User: The target is an HTH iclR-type domain-containing protein from Stenotrophomonas, possibly just one domain of it.

Target sequence: MADAGIADGTATRILQLLQEGPGLAGELAAELQLPSNRVSSYLHQLAKTGRVQRAPFHGPDERPSVLWSLQVVVPHE

Starting antibody Fv: VH: QVQLVQSGAEVKKPGSSVKVSCKASGYTSGLYRIHWVRQAPGQGLEWIGWIGLGYGLTEYNEKFKGKATITADESTNTAYMELSSLRSEDTAVYYCARSQSGRPLAYWGQGTLVTVSS VL: DIQMTQSPSTLSASVGDRVTITCRSSQSLYFDGLDNYLEWYQQKPGKAPKLLIYKASNLESGVPARFSGSGSGTEFTLTISSLQPDDFATYYCFQTNFGIGTFGQGTKVEVK

Predicted starting complex, target first:
Amino acid sequence: MADAGIADGTATRILQLLQEGPGLAGELAAELQLPSNRVSSYLHQLAKTGRVQRAPFHGPDERPSVLWSLQVVVPHE
Amino acid sequence: QVQLVQSGAEVKKPGSSVKVSCKASGYTSGLYRIHWVRQAPGQGLEWIGWIGLGYGLTEYNEKFKGKATITADESTNTAYMELSSLRSEDTAVYYCARSQSGRPLAYWGQGTLVTVSS
Amino acid sequence: DIQMTQSPSTLSASVGDRVTITCRSSQSLYFDGLDNYLEWYQQKPGKAPKLLIYKASNLESGVPARFSGSGSGTEFTLTISSLQPDDFATYYCFQTNFGIGTFGQGTKVEVK
């Protein structure tokens, strides 16, 4: 990609927003001022590395969507 | 400047319901969420839940599921909280608060006193 | 749910004292590469709470420099370096990690 992708700090900004609670890709994209499809790409890569998780969401227009949240790492101690 | 203006004090009988409004104005950054917090007389703060305006996304404190229903009207930038089956223990000041990036309760409304008595 | 426990519940102090309030979480608030999302609020009788500290250690604009926050993981501290008459109030810690908010039970700082 012409943009630096996962390694460019955008992934960190997404994770910081999700610290405040679960969110939709469109909501995150609006805050980050990025295209929704780019934010979705970051979210899918973060899911592959175990940093975020997804759940089904049905918005007001009843279209299926995805709710993203941080993957909780349970402490072993 | 960000301002949150809440509806006025309410006196209610046990078993009834009440709907408190919170109108937000002004612009700020971050996810656009309105939180509700209560404080019974002489007690600490209790977080009730939040709503994200525009998407209908809500989260609730488990204690308040079935008691509180948070809704919003995006066209008027107004959040609402309805409390059902009121009991005297629900007597409290109810606050709304607006998030700002990194600050989930950055701006607070003036509070709405709900008194539940016979 | 993450439980937040404050200590002490009540603190008697004089103007000029150094005041320390502790907040402990039932789970770590540190997530690899991210900030500790922990806030401190001040509340005076009859008024809404006021934000003092966000992300554990960042001073909110307009808050006097005598206030500071520290800590990471499960233990966090609010410090007032030299208590002023305006600082007699109740203080709360708060977190919303994972979208569920939790307040500590509060610490009342009162005149000795």
């Amino acid at each position: 990609m012409a943009d630096a992708g996962i390694a460019d700090g955008t992934a960190t900004r997404i994770l910081q927003l999700l610290q405040e609670g679960p969110g939709l890709a469109g909501e995150l994209a609006a805050e980050l001022q990025l295209p929704s499809n780019r934010v979705s790409s970051y979210l899918h890569q973060l899911a592959k590395t175990g940093r975020v998780q997804r759940a089904p969401f049905h918005g007001p227009d009843e279209r299926p969507s995805v709710l993203w949240s941080l993957q909780v790492v349970v402490p072993h101690e | 400047q960000v301002q949150l203006v809440q509806s006025g004090a309410e006196v209610k009988k046990p078993g009834s319901s009440v709907k408190v409004s919170c109108k937000a104005s002004g612009y700020t950054s971050g996810l656009y969420r309105i939180h509700w917090v209560r404080q019974a007389p002489g007690q600490g703060l209790e977080w009730i839940g939040w709503i994200g305006l525009g998407y209908g996304l809500t989260e609730y404190n488990e204690k308040f599921k079935g008691k509180a229903t948070i809704t919003a009207d995006e066209s008027t930038n107004t959040a609402y909280m309805e409390l059902s089956s009121l009991r005297s223990e629900d007597t409290a000041v109810y606050y709304c608060a607006r998030s700002q990036s990194g600050r989930p309760l950055a701006y607070w409304g003036q509070g709405t006193l709900v008194t539940v008595s016979s | 749910d993450i439980q937040m426990t404050q200590s002490p519940s009540t603190l008697s102090a004089s103007v000029g004292d150094r005041v320390t309030i502790t907040c402990r979480s039932s789970q770590s608030l540190y997530f690899d590469g991210l900030d500790n999302y922990l806030e401190w609020y001040q509340q005076k009788p009859g008024k809404a709470p006021k934000l003092l500290i966000y992300k554990a250690s960042n001073l909110e604009s307009g808050v006097p420099a005598r206030f500071s926050g520290s800590g990471s993981g499960t233990e966090f501290t609010l410090t007032i370096s030299s208590l002023q008459p305006d600082d007699f109030a109740t203080y709360y810690c708060f977190q919303t990690n994972f979208g569920i908010g939790t307040f500590g039970q509060g610490t009342k700082v009162e005149v000795k």

Where is the site?

Advisor: It spans helices bearing Gln19, Glu20, Glu27 and Glu31, the Gly21 to Leu24 loop, and nearby hydrophobic residues. Every structure and binding outcome here is predicted, not measured. Binder residues carry VH or VL, unprefixed residues are the target's, and numbering is sequential along each chain.

User: In the first round, can VH S101V out-bind the starting design?

Advisor: VH Ser101 grazes Glu20. The variant is predicted to fall short. Valine contacts Leu17 and Glu27, but VH Gly102 and VL Tyr37 lose their hydrogen bonds to Glu20. The branched side chain may unsettle the interface more than new contacts can offset.

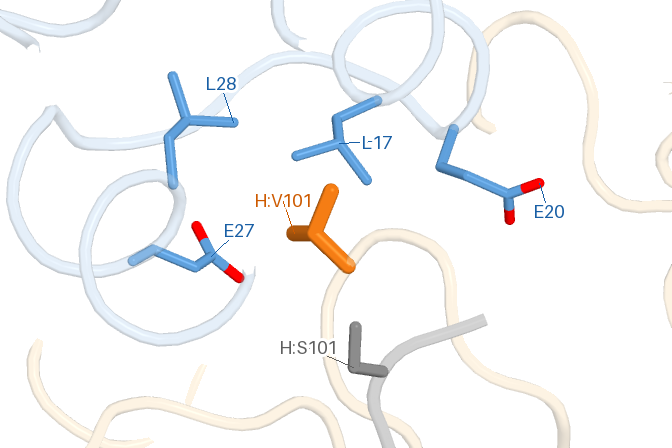
VH S101V near Leu17, Glu20, Glu27 and Leu28, with the old side chain gray, the new orange and target residues blue. Dashes in these pictures mark polar contacts in a single prediction; the text counts only contacts that most of the models share.

User: Would VH S101L + VL T96L + VL G99D lose grip on the target?

Advisor: All three original residues lightly touch Glu20. Yes, the predicted grip loosens sharply, and no reliable pose emerges. Crowding or charge repulsion near Glu20 could be responsible.

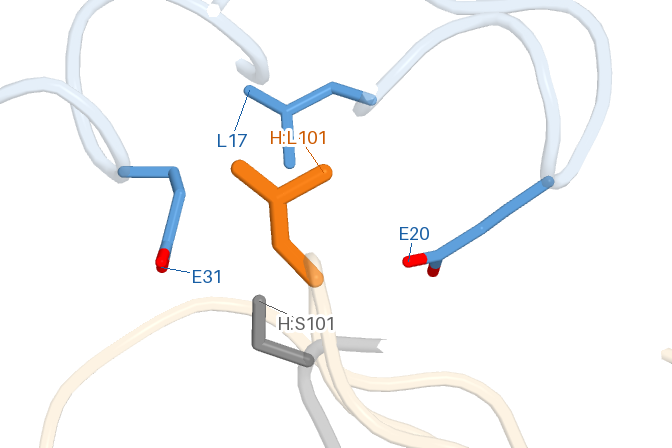
VH S101L overlaid on the earlier pose, with Leu17, Glu20 and Glu31.

User: What happens to affinity with VH G30K + VH E59L?

Advisor: The VH Gly30 backbone hydrogen-bonds to Glu31, and VH Glu59 brushes Pro22. Predicted affinity holds about steady, so the start remains the incumbent. Lysine finds no lasting partner, while leucine rests on Pro22. VH Arg33 trades its Glu27 salt bridge for a bond to the Glu20 backbone, so gains and losses may cancel.

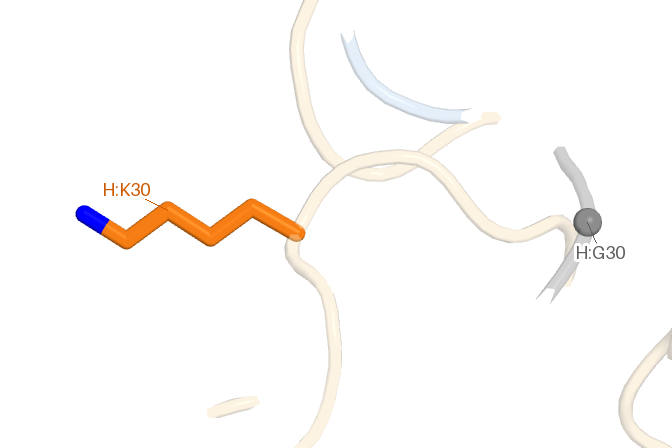
VH G30K, with no target residue close enough to draw.

User: Which way does binding move with VH G52S?

Advisor: VH Gly52 has no stable contact. Predicted binding moves upward, making this the incumbent. Serine only skims Glu27, but VH Leu31 gains packing and a backbone hydrogen bond with Glu31, and VL Phe98 bonds to Gln19 backbone to backbone. Serine may help indirectly by restraining its loop.

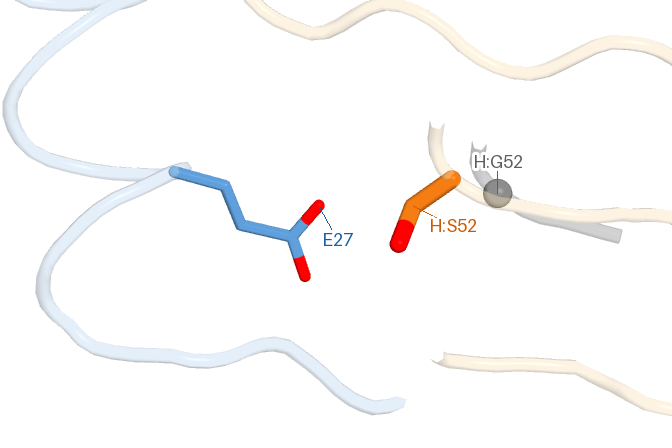
VH G52S beside Glu27.

User: Does VH Y32K + VH L57I improve or worsen binding?

Advisor: VH Tyr32 has no steady partner, and VH Leu57 lies against Phe57 and Leu67. The pair improves predicted binding and is kept. Isoleucine retains those contacts and adds Gly23, while VH Leu31 reaches Leu17 and VH Trp50 reaches Gly21. Lysine stays unpaired. Better packing or attraction to this acidic site could contribute.

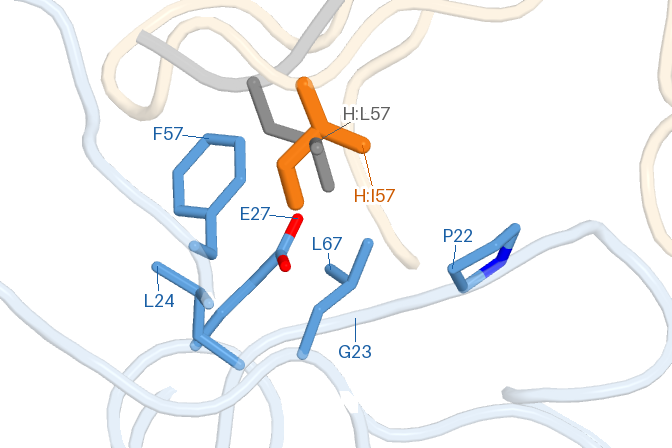
VH L57I with Gly23, Leu24, Phe57 and Leu67.

User: Does VL L34G + VL Y37F + VL F98W weaken binding?

Advisor: VL Leu34 covers Leu15, Gln16 and Gln19; VL Tyr37 contacts Gln19 and hydrogen-bonds to Glu20; VL Phe98 meets Leu70 and Val72. Yes, predicted binding weakens greatly. The pose shifts: glycine disengages, phenylalanine meets Gln19 and Leu70, and tryptophan keeps only Val72. Lost packing is a plausible cause.

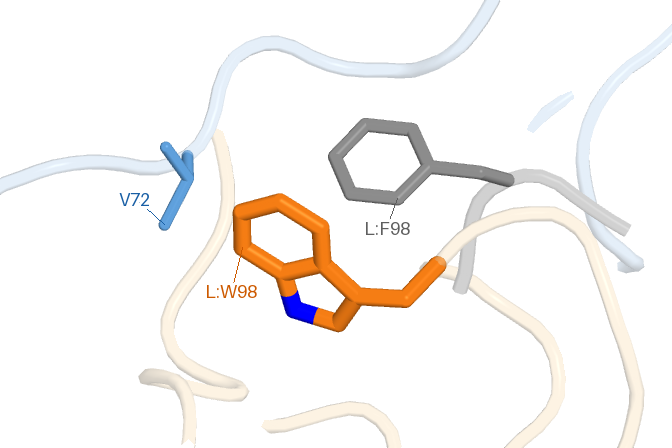
VL F98W beside Val72.

User: Can VH G30D + VH L31N out-bind the incumbent?

Advisor: VH Gly30 bonds to Glu31, and VH Leu31 nestles against Leu17, Glu27 and Leu28. No, it falls short in the prediction. Asparagine contacts Glu31 instead, and aspartate only grazes it. The pair probably sacrifices hydrophobic packing while bringing like charges together.

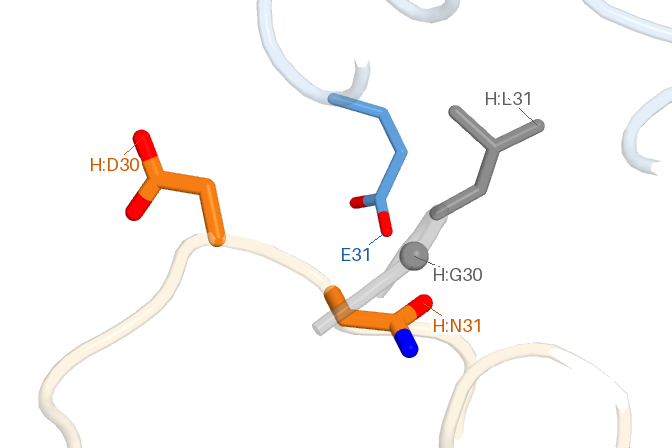
VH G30D + VH L31N beside Glu31.

User: Would VH W50F + VL D35L loosen the grip?

Advisor: VH Trp50 lies over Gly21 and Pro22, and the VL Asp35 backbone bonds to Gln19. Yes, the modelled grip loosens. Leucine preserves that bond, but the smaller phenylalanine hardly reaches the target loop, and VL Asp32 loses its backbone bond to Arg51. Either loss could matter.

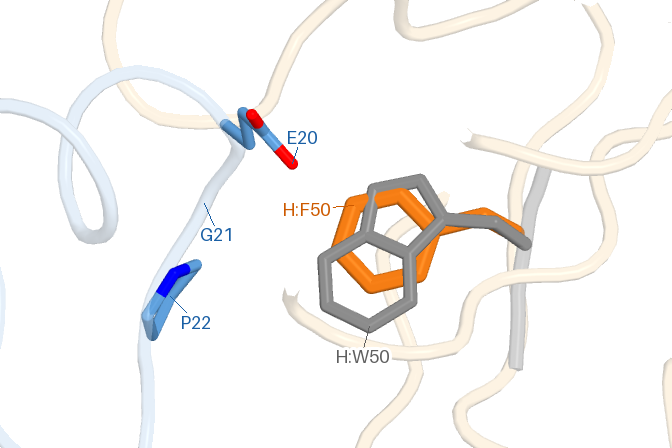
VH W50F with Glu20, Gly21 and Pro22.

User: How does affinity respond to VL G33K + VL Y37F?

Advisor: VL Gly33 skims Thr12, while VL Tyr37 contacts Gln19 and bonds to Glu20. Computed affinity is about level, and the incumbent stays. Lysine also skims Thr12. Phenylalanine keeps the packing without the hydrogen bond, suggesting the hydroxyl is dispensable.

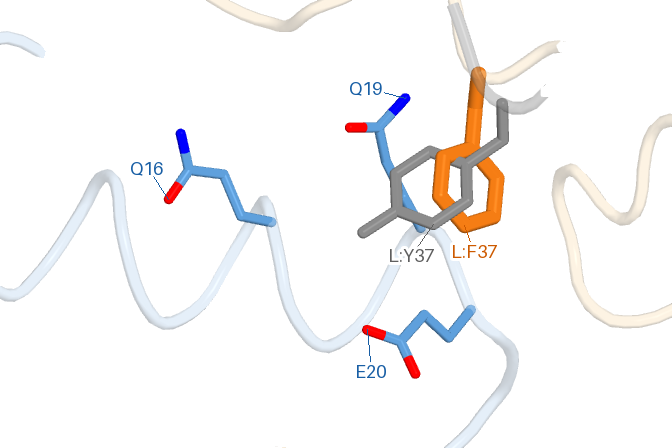
VL Y37F with Gln16, Gln19 and Glu20.

User: In which direction does VH A106N + VL N97Q move binding?

Advisor: VH Ala106 has no lasting contact, and VL Asn97 brushes Gln19. No clear change is predicted, so neither substitution is kept. Asparagine remains unengaged, while glutamine hydrogen-bonds to Gln19, perhaps only repaying the cost of displacing water.

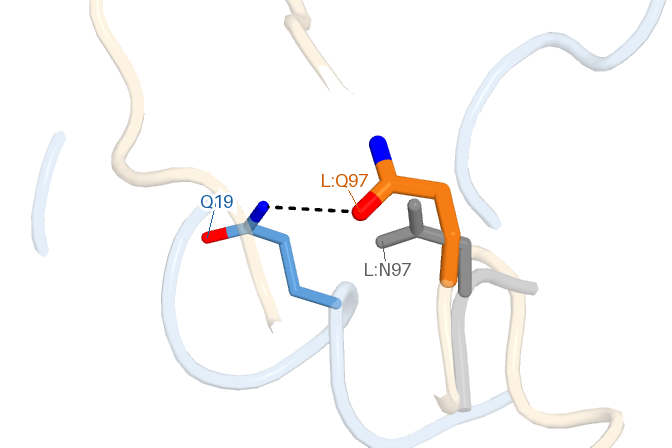
VL N97Q beside Gln19.

User: Is binding better or worse with VL Y37W + VL F98Y + VL G99R?

Advisor: VL Tyr37 contacts Gln19 and Glu20, VL Phe98 covers Leu70 and Val72, and VL Gly99 grazes Gln19 through Gly21. Predicted binding is much worse. Tryptophan keeps the packing but lacks the Glu20 bond, tyrosine adds Gln19, and arginine presses on Pro22. Three larger side chains may overcrowd this area, though the contacts alone do not explain the drop.

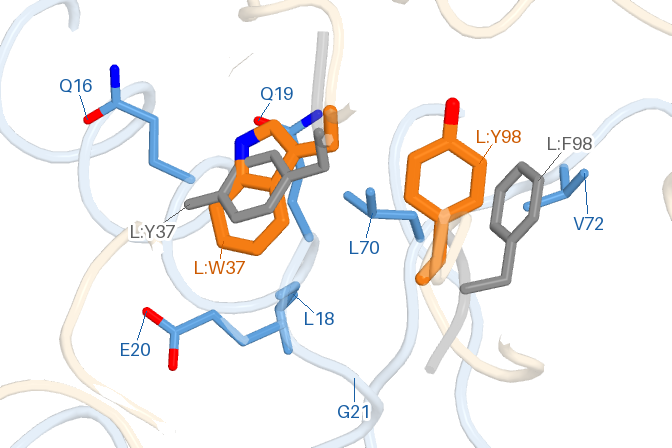
VL Y37W + VL F98Y with Gln19, Glu20, Leu70 and Val72.

User: Does VL D32E + VL Y37P + VL N97Q weaken binding?

Advisor: The VL Asp32 backbone bonds to Arg51, VL Tyr37 engages Gln19 and Glu20, and VL Asn97 brushes Gln19. No, predicted binding strengthens, and this becomes the incumbent. Glutamate keeps the Arg51 bond, proline rests on Gln19, and glutamine only grazes it. VH Lys32 now forms a salt bridge with Glu31, and VH Ile57 adds Leu24. Proline might reshape its loop and reseat the Fv, but its effect is not isolated.

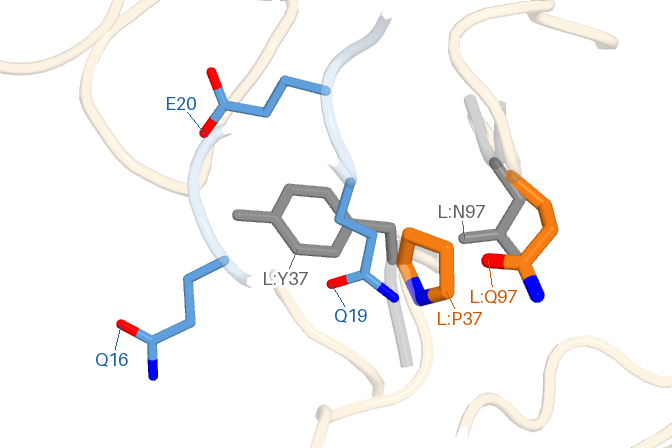
VL Y37P + VL N97Q with Gln16, Gln19 and Glu20.

User: Can VH K32R + VH R33A + VL G99S beat the incumbent?

Advisor: VH Lys32 pairs with Glu31, VH Arg33 holds Glu27 and the Pro22 backbone, and VL Gly99 skims Gln19 through Gly21. No, it is predicted to fall far short, without a dependable pose. Removing the arginine's salt bridge and hydrogen bond is a likely contributor.

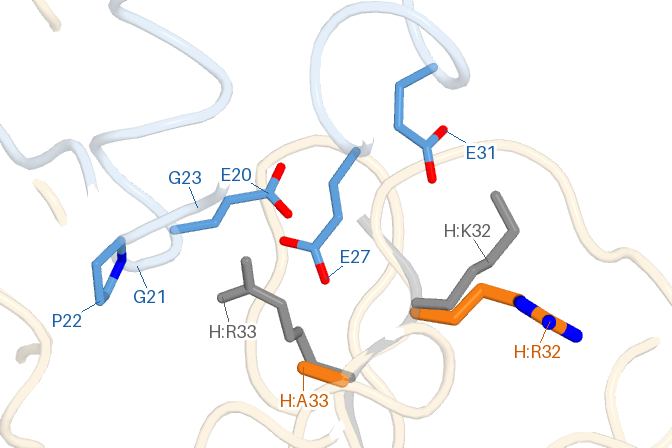
VH K32R + VH R33A with Pro22, Glu27 and Glu31.

User: Would a VH G30Y + VL F98L variant lose grip?

Advisor: VH Gly30 bonds to Glu31, and VL Phe98 sits on Leu70 and Val72. Yes, its grip is expected to loosen. Tyrosine meets Ala30 without the Glu31 bond, and VH Leu31 loses Leu28. The new leucine keeps both hydrophobic partners and adds a backbone bond to Gln19, so the cost may lie in VH.

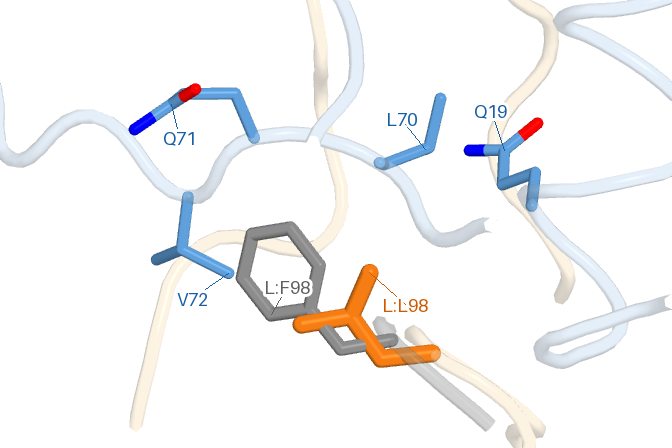
VL F98L with Gln19, Leu70, Gln71 and Val72.

User: What does VH R33Q + VL P37S do to affinity?

Advisor: VH Arg33 engages Glu27 and Pro22, and VL Pro37 contacts Gln19. Predicted affinity falls steeply. Serine still meets Gln19, but glutamine merely brushes Glu20 through Pro22, and the salt bridges to both Glu27 and Glu31 disappear. This round again implicates the arginine without isolating it.

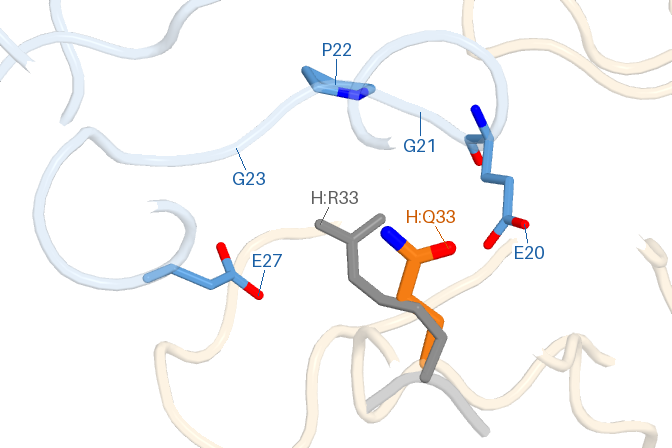
VH R33Q with Glu20, Pro22 and Glu27.

User: Which direction does binding take with VH Y55R + VL F31Q + VL P37T?

Advisor: VH Tyr55 lies against Leu24 and Glu27, VL Phe31 against Leu70, and VL Pro37 against Gln19. Modelled binding moves downward. Arginine contacts Leu24 and Glu62, glutamine only skims Leu70 and Gln71, and threonine keeps Gln19. Reduced aromatic packing or a more flexible loop could explain it.

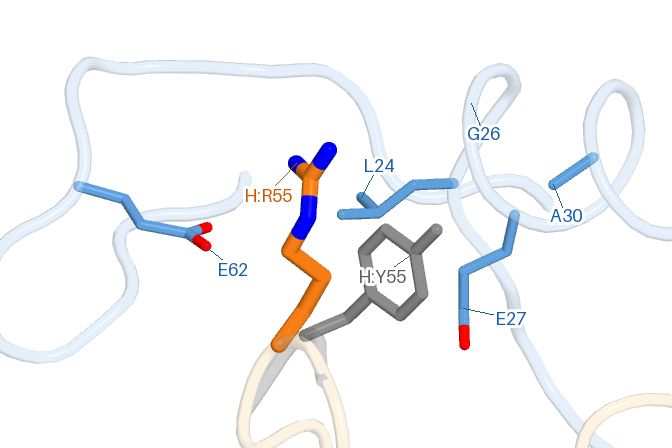
VH Y55R with Leu24, Glu27 and Glu62.

User: Which design is best overall?

Advisor: The incumbent carrying VH Y32K + VH G52S + VH L57I + VL D32E + VL Y37P + VL N97Q, which is predicted to bind far better than the start, with a confidently modelled interface.

Final sequence: VH: QVQLVQSGAEVKKPGSSVKVSCKASGYTSGLKRIHWVRQAPGQGLEWIGWISLGYGITEYNEKFKGKATITADESTNTAYMELSSLRSEDTAVYYCARSQSGRPLAYWGQGTLVTVSS VL: DIQMTQSPSTLSASVGDRVTITCRSSQSLYFEGLDNPLEWYQQKPGKAPKLLIYKASNLESGVPARFSGSGSGTEFTLTISSLQPDDFATYYCFQTQFGIGTFGQGTKVEVK

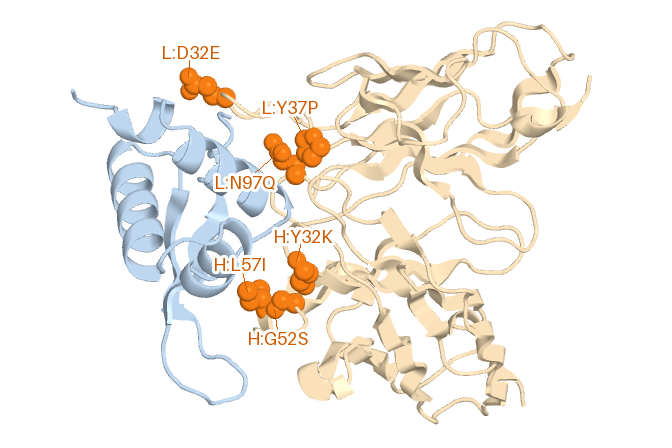
The final complex, with the target pale blue, the binder pale orange and substituted side chains as orange spheres.

User: What does this target want from a binder?

Advisor: The predictions favor positive charges facing its acidic helix: VH Arg33 at Glu27 and VH Lys32 at Glu31. Around them, they favor hydrophobic or aromatic packing, with VH Leu31 on Leu17 and Leu28, VH Trp50 on Gly21 and Pro22, VH Tyr55 and VH Ile57 around Leu24, VL Leu34 on Leu15, and VL Phe31 and VL Phe98 around Leu70.

Serine at VH 52 is the only individually isolated gain, and VL 37 can do without an aromatic ring. The predictions discourage removing VH Arg33, making the packing residues polar, or enlarging VH Ser101 and VL Gly99 near Glu20, although most of these lessons rest on combined substitutions.